The target was the membrane integrity-associated transporter subunit PqiC from Acidisoma, represented by this sequence: MMISRRQFSVAALALAALPASCASPAPVLYTLAAVPGPVLSGGPRIVIVQDVGLAPYLDRKPIVRSSAGYQIAVETNNWWGETFSAMIGRVLVTELDQRLPDAQVFSESSTVSPQPQATVALTVTHFDRDASGAVALVAEIEVKRADGSVPPTVATLRFTAPATGKDVPSQVQAMSVALGQLADAIARTLAG

The starting design was a 64-residue minibinder: MSFRVLREVDPDKALANAEFIESIVVDVDGEKWVGSLYRTDEGRYVLLAFRDGKFRAFEVERID

This is the structural model for those sequences.
Amino acid sequence: MMISRRQFSVAALALAALPASCASPAPVLYTLAAVPGPVLSGGPRIVIVQDVGLAPYLDRKPIVRSSAGYQIAVETNNWWGETFSAMIGRVLVTELDQRLPDAQVFSESSTVSPQPQATVALTVTHFDRDASGAVALVAEIEVKRADGSVPPTVATLRFTAPATGKDVPSQVQAMSVALGQLADAIARTLAG
Amino acid sequence: MSFRVLREVDPDKALANAEFIESIVVDVDGEKWVGSLYRTDEGRYVLLAFRDGKFRAFEVERID
């Protein structure tokens, strides 16, 4: 009889040493969805969207649920799938392209970066749920024509969108709606 | 407001003649939808709502 107790003991300890806690769930990754809006004619033919600025509390992978009451509540297991500022810029370029078919819209960081006829600068200062559970988006924008034909438009804009529930998909959907409203406002400024 | 979906429409075509009303949660066939509500120059409603992984446009009829 040749059963090695040392080999059996090592195998048993190795199996017992595989703790169940090593199977922590990976975070769920999200992106904003592009929202179509009213199509406008006219405006500049080449538009550059500059790299998007973020308030520091938003500059993180975990989705910020709310920032009310001296507390920043984040979603520990629900993250943005890319840098949040880059995501906003990418979605905004898509949304402006859809709204302005006579224009070519590029990000500032695009490999193809032609001479712009207009630039869009934006800083997102607030983008999370308010006390009612609706999403509020606050952004500072500058829309400037390269030829100086009109003064730049500089504004602080606020948008809200209701959410269907308290879960993360409902928040991301409402955030996408609010970003689409910002795209509507930018497109109207560019076309006018 | 409560709405019934009449048909899906092309957002580029349907929204060219529409004015934004509001971002809302509406009841559509007993389900809550969130989206952007527009009104055409002919008085019809278009709802942009998130369905099947993207925002889609629907001509809707107010029923209340």
């Amino acid at each position: 009889m040749m059963i090695s107790r040392r080999q059996f003991s090592v195998a048993a300890l190795a199996l017992a040493a595989l703790p169940a806690s090593c199977a922590s769930p990976a975070p769920v990754l999200y992106t904003l969805a592009a929202v179509p809006g009213p199509v406008l004619s006219g405006g500049p033919r080449i538009v550059i969207v500059q790299d998007v600025g973020l308030a520091p509390y938003l500059d993180r992978k975990p989705i910020v649920r709310s920032s009310a009451g001296y507390q920043i509540a984040v979603e520990t297991n629900n993250w943005w799938g890319e840098t949040f500022s880059a995501m906003i810029g990418r979605v905004l370029v898509t949304e402006l392209d859809q709204r302005l078919p006579d224009a070519q819209v590029f990000s500032e960081s695009s490999t193809v970066s032609p001479q712009p006829q207009a630039t869009v600068a934006l800083t997102v200062t607030h983008f999370d749920r308010d006390a009612s559970g609706a999403v509020a988006l606050v952004a500072e924008i500058e829309v400037k024509r390269a030829d100086g034909s009109v003064p730049p438009t500089v504004a602080t804009l606020r948008f809200t969108a209701p959410a269907t529930g308290k879960d993360v998909p409902s928040q991301v959907q409402a955030m996408s709606v609010a970003l689409g409203q910002l795209a509507d406002a930018i497109a109207r400024t560019l076309a006018g | 407001m409560s709405f019934r979906v009449l048909r899906e429409v092309d957002p580029d075509k349907a929204l060219a003649n529409a004015e934004f009303i509001e971002s809302i949660v509406v009841d559509v066939d007993g389900e809550k939808w969130v989206g952007s509500l527009y009104r055409t120059d002919e008085g019809r409603y278009v709802l942009l709502a998130f369905r099947d992984g993207k925002f889609r446009a629907f001509e809707v009829e107010r029923i209340d």

The site on PqiC comprised a loop from Ala33 to Ser41, a strand and loop from Thr160 to Thr164, and helical residues including Gln98, Gln173, Val177 and Gln181. The binder initially met this surface with four strands and a loop. The effect of each mutation on binding was assessed by computation, so all structures and outcomes are predictions rather than measurements.

## Ser23→Leu/Tyr38→Ser

The first mutant, Ser23→Leu/Tyr38→Ser, was expected to reduce affinity sharply. Binder Ser23, on strand 2, had touched target Ala161 and hydrogen-bonded to Gln181, while binder Tyr38, on strand 3, lay against target Pro38. Leucine lacks the hydroxyl and serine the ring, but the mutant could not be placed reliably, and either loss may have been responsible.

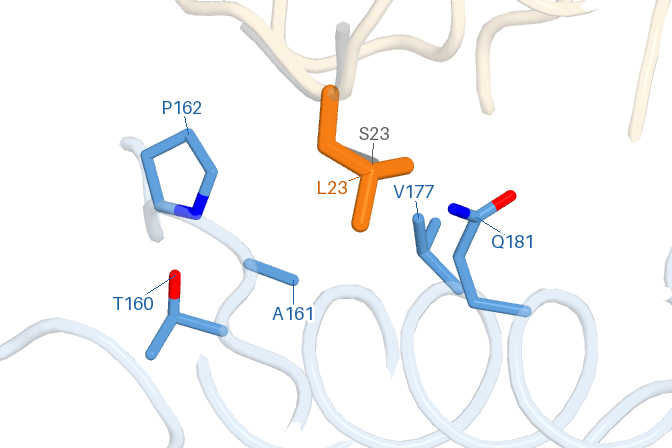
Ser23→Leu near target Ala161, Pro162 and Gln181, with the old side chain in gray, the new one in orange and target residues in blue. Throughout, dashed lines are the polar contacts of just the one model drawn; the text goes by what most predictions agree on, which may be fewer bonds.

## Pro11→Leu/Asp12→Val

Predicted affinity fell with Pro11→Leu/Asp12→Val. In the binder's loop, Pro11 had rested on target Pro36, and Asp12 had contacted target Val39 and hydrogen-bonded to Gln98. No dependable bound arrangement emerged, although losing proline's rigidity or aspartate's polar group could account for the decline.

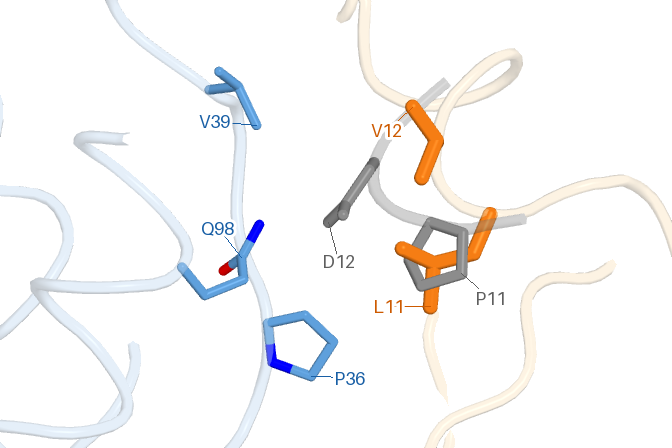
Pro11→Leu/Asp12→Val beside target Pro36, Val39 and Gln98.

## Phe55→Leu

Phe55→Leu was expected to leave affinity essentially unchanged and was not kept. On strand 5, phenylalanine had reached target Ala33, Val35, Ser176 and Val177, whereas leucine met only Pro36. Binder Pro11 and Asp12 also lost their contacts, perhaps offset by new packing of binder Val25 on target Thr164 and binder Val34 on target Val177.

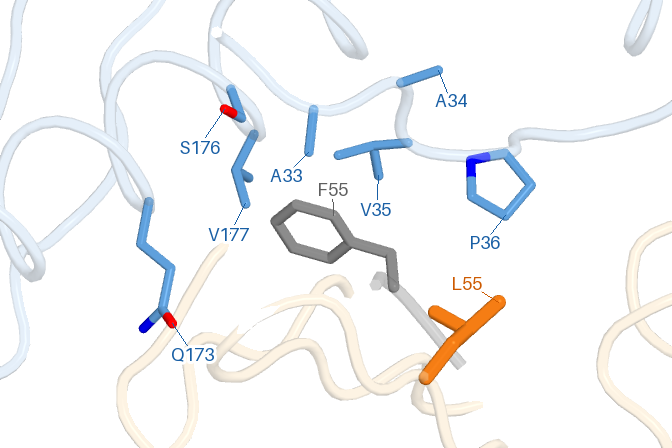
Phe55→Leu among target Ala33, Val35, Pro36, Ser176 and Val177.

## Asp41→Glu

Little change in affinity was expected from Asp41→Glu, so the starting design remained the current lead. Neither acidic side chain made a lasting contact with PqiC from this binder loop.

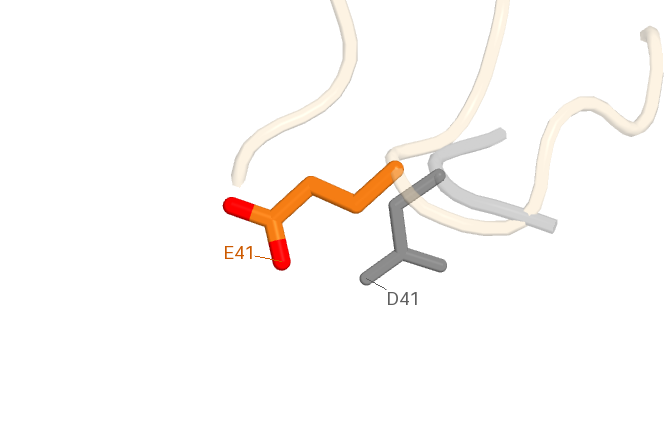
Asp41→Glu, with no target residue near enough to be drawn.

## Phe55→Trp

A large reduction in affinity was expected for Phe55→Trp. The mutant had no trustworthy pose, but the larger indole may not have fitted where phenylalanine lay between the target's loop and helix.

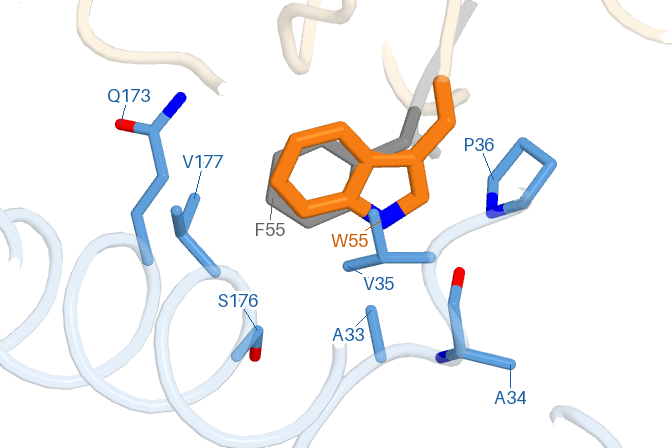
Phe55→Trp with target Ala33, Val35, Ser176 and Val177.

## Leu15→Tyr

Leu15→Tyr was expected to enhance affinity, and this mutant became the current lead. From the binder's loop, leucine had touched only target Gly37, while the broader tyrosine ring also covered Pro38. Binder Asn17 gained a backbone-to-backbone hydrogen bond with target Val39, and binder Ala18 met target Pro38 and bonded through its backbone to Arg188. These gains apparently outweighed the loss of the contacts made by binder Pro11 and Asp12.

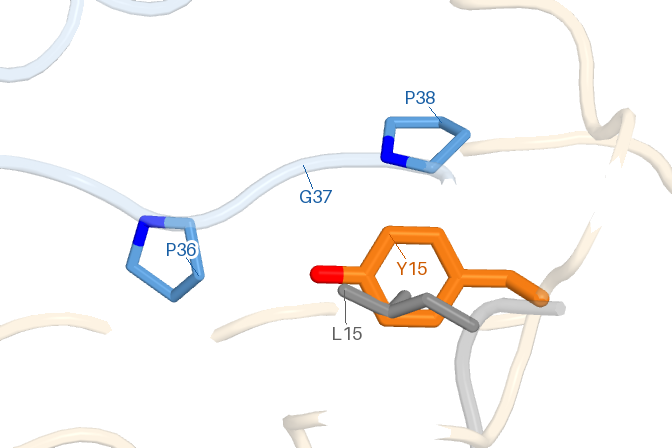
Leu15→Tyr alongside target Pro36, Gly37 and Pro38.

## Tyr38→Met/Phe55→Tyr

Combining Tyr38→Met/Phe55→Tyr was expected to reduce affinity greatly. In the current lead, Tyr38 lay on target Pro38 and hydrogen-bonded to Asp184, while binder Phe55 touched target Val35 and Pro36. Methionine cannot replace that hydroxyl bond, and tyrosine adds bulk at position 55. Neither explanation could be checked, because the mutant's placement was uncertain.

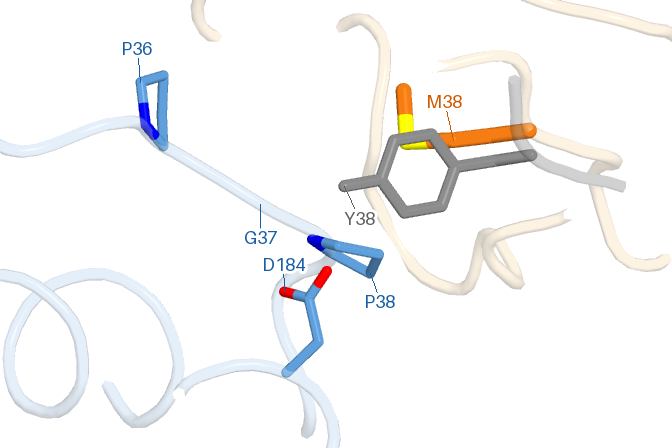
Tyr38→Met near target Pro38 and Asp184.

## Phe55→Ser

With Phe55→Ser, affinity was expected to rise, and the mutation joined Tyr15 in the current lead. Serine kept the contact with target Pro36 but gave up Val35, and the backbone of binder Asp12 gained a hydrogen bond to target Gln98. Given that leucine had been neutral and both mutants with larger rings unfavorable, less bulk here may have let the binder settle more comfortably.

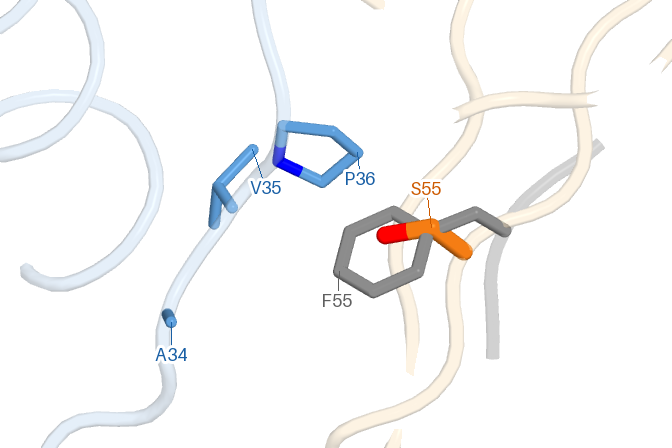
Phe55→Ser beside target Ala34, Val35 and Pro36.

## Val34→Phe/Ser36→Tyr

Val34→Phe/Ser36→Tyr brought a steep drop in expected affinity. On binder strand 3, Val34 had fitted against target Pro162 and Val177, and Ser36 only grazed the latter. Two aromatic rings probably crowded this patch, though no reliable complex was obtained to show it.

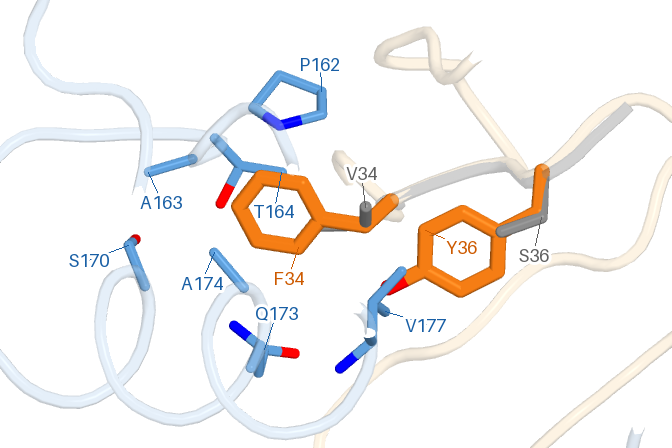
Val34→Phe/Ser36→Tyr laid onto the earlier design's pose, near target Pro162, Gln173 and Val177.

## Asp12→His/Phe20→Asp

Asp12→His/Phe20→Asp was expected roughly to preserve affinity and was not carried forward. Histidine retained the backbone hydrogen bond to target Gln98 and added packing against Pro36 and Gln98. On strand 2, aspartate lost the contact that binder Phe20 had made with target Gln181. A gain and a loss may have cancelled, or both may have mattered little.

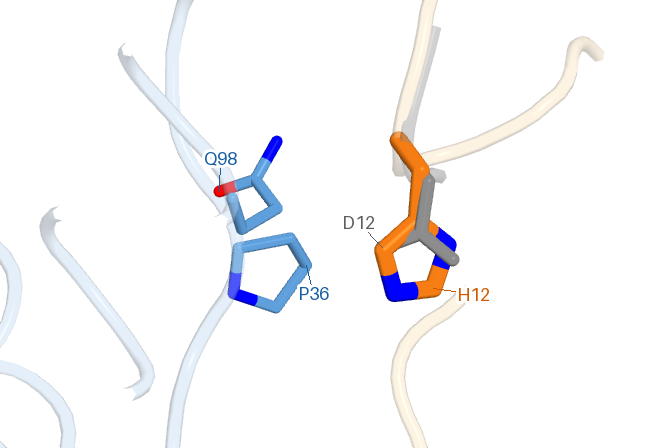
Asp12→His next to target Pro36 and Gln98.

## Tyr38→His

Tyr38→His alone was expected to reduce affinity severely. Histidine still lay against target Pro38 but made no hydrogen bond to Asp184, and a new backbone bond between binder Tyr15 and target Val39 did not compensate. Tyrosine's ability to reach the carboxylate therefore seemed important, consistent with the poor results of the double mutants carrying serine or methionine here.

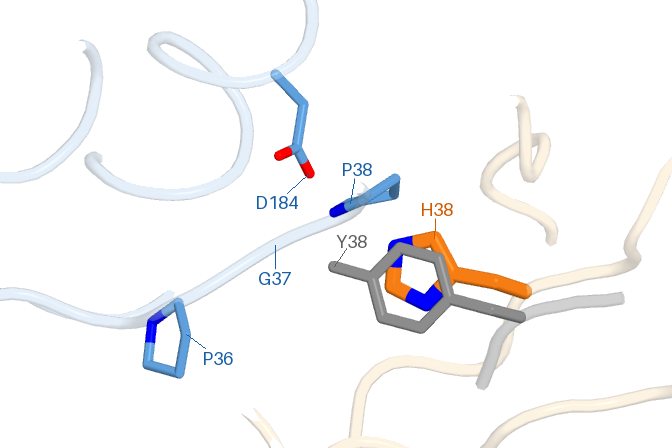
Tyr38→His with target Pro38 and Asp184.

## Val25→Ala

Lower affinity was expected from Val25→Ala. This strand 2 valine had packed against target Pro162 and Thr164, whereas alanine merely brushed Pro162. Removing the two methyl branches probably left this part of the target loop poorly covered.

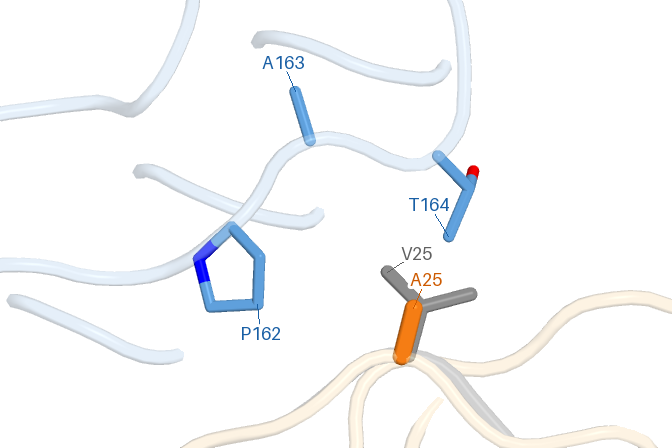
Val25→Ala facing target Pro162, Ala163 and Thr164.

## Ser23→Phe/Asp52→Leu

The mutant Ser23→Phe/Asp52→Leu was expected to reduce affinity. Serine had touched target Pro162 and hydrogen-bonded to Gln181; phenylalanine spread across Ala161, Pro162, Val177 and Gln181 without that bond. In a binder loop, Asp52 had bonded through its backbone to target Gln173, whereas leucine only skimmed Pro169 and Gln173. The added packing, including that of binder Asp12 on target Gln98, apparently did not repay the lost hydrogen bonds.

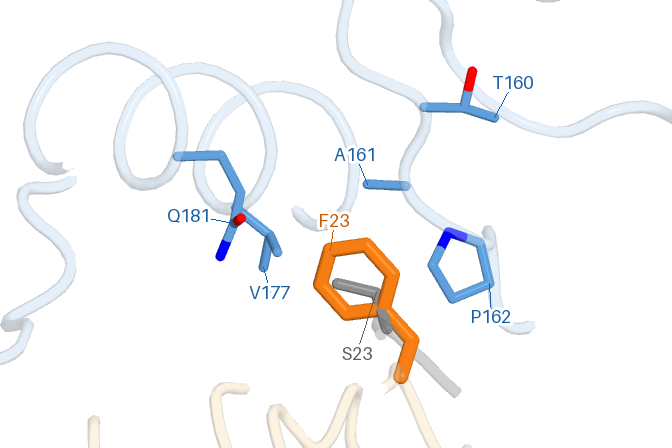
Ser23→Phe among target Ala161, Pro162, Val177 and Gln181.

## Val34→Ile/Leu48→Trp

Enhanced affinity was expected for Val34→Ile/Leu48→Trp, and both mutations entered the current lead. Isoleucine kept valine's contacts with target Pro162 and Val177 and added Gln173 and Ala174. On strand 4, tryptophan extended leucine's contact with target Pro36 across Gly37 and Pro38, a stretch whose prolines and exposed backbone suit a flat ring.

Binder Tyr15 now reached target Val39 and Leu40, and binder Ala14 replaced Asn17 as the backbone partner of target Val39. Binder Asp52 lost its bond to target Gln173. Neither mutation was tested alone, so the benefit could be assigned only to the pair.

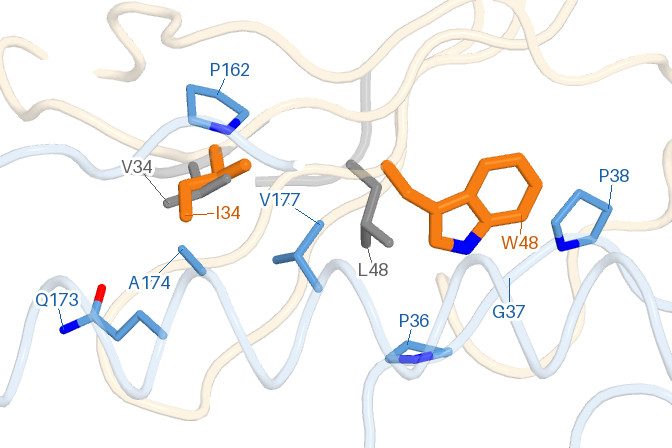
Val34→Ile/Leu48→Trp with target Pro36 to Pro38, Pro162, Gln173, Ala174 and Val177.

## Ala14→Met/Arg51→Ser

Affinity was expected to decline with Ala14→Met/Arg51→Ser. Methionine lost alanine's backbone bond to target Val39 and found no stable contact, while position 51, on strand 4, stayed at the fringe of target Gln173. Although binder Ala18 gained packing on target Pro38, binder Tyr15 left target Val39 and Leu40, and binder Asp12 lost its bond to target Gln98. This pattern suggested that the binder's loop had been displaced.

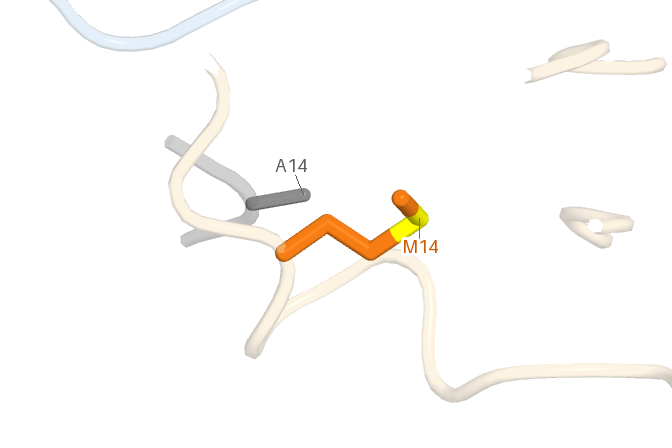
Ala14→Met, with no target residue close enough to appear.

## Phe20→Asp/Ile34→Leu

Phe20→Asp/Ile34→Leu was expected to reduce affinity substantially. Aspartate scarcely reached target Gln181, on which phenylalanine had rested, whereas leucine kept all of isoleucine's partners and added target Thr164. Binder Lys32 lost its own contact with Thr164, but binder Ala16, Ala18 and Asp52 gained interactions. These contacts did not explain so large a decline, and although Asp20 had been tolerated alongside His12, neither mutation could be singled out.

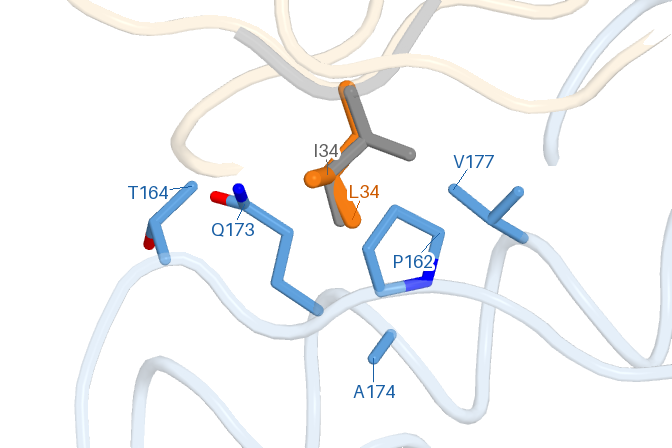
Ile34→Leu among target Pro162, Thr164, Gln173, Ala174 and Val177.

## The final design

The best design carried Leu15→Tyr/Val34→Ile/Leu48→Trp/Phe55→Ser. Its interface was modelled with confidence, and its expected affinity was far above that of the starting design.

Its sequence was: MSFRVLREVDPDKAYANAEFIESIVVDVDGEKWIGSLYRTDEGRYVLWAFRDGKSRAFEVERID

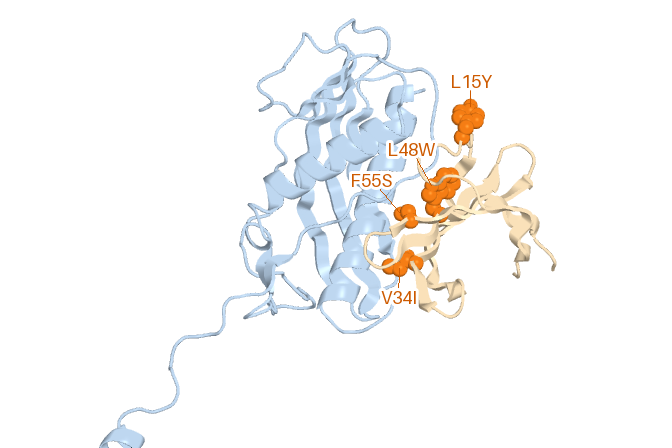
The final complex, with PqiC in pale blue, the binder in pale orange and the side chains that differ from the start as orange spheres.

Along the target's Pro36 to Leu40 loop, the predictions favored aromatic binder residues, namely Tyr15, Tyr38 and Trp48, supported by a backbone hydrogen bond to target Val39. Binder Tyr38 was the clearest requirement, probably because it both covered target Pro38 and bonded to Asp184. Around target Pro162 and Val177, the preference was for β-branched aliphatic side chains, as in binder Val25 and Ile34, with binder Ser23 supplying a hydrogen bond to target Gln181 and binder Phe20 packing against the same residue. Binder Phe50, which was never varied, bridged the target's loop and helix, while a small serine served best at position 55.

The predictions disfavored replacing binder Tyr38, trimming Val25 or enlarging residue 55 beyond phenylalanine. On the less direct evidence of double mutants, they also argued against hydrophobic residues at binder position 23, paired aromatics at 34 and 36, Asp20 combined with Leu34, and changes that drew the binder's loop away from target Val39.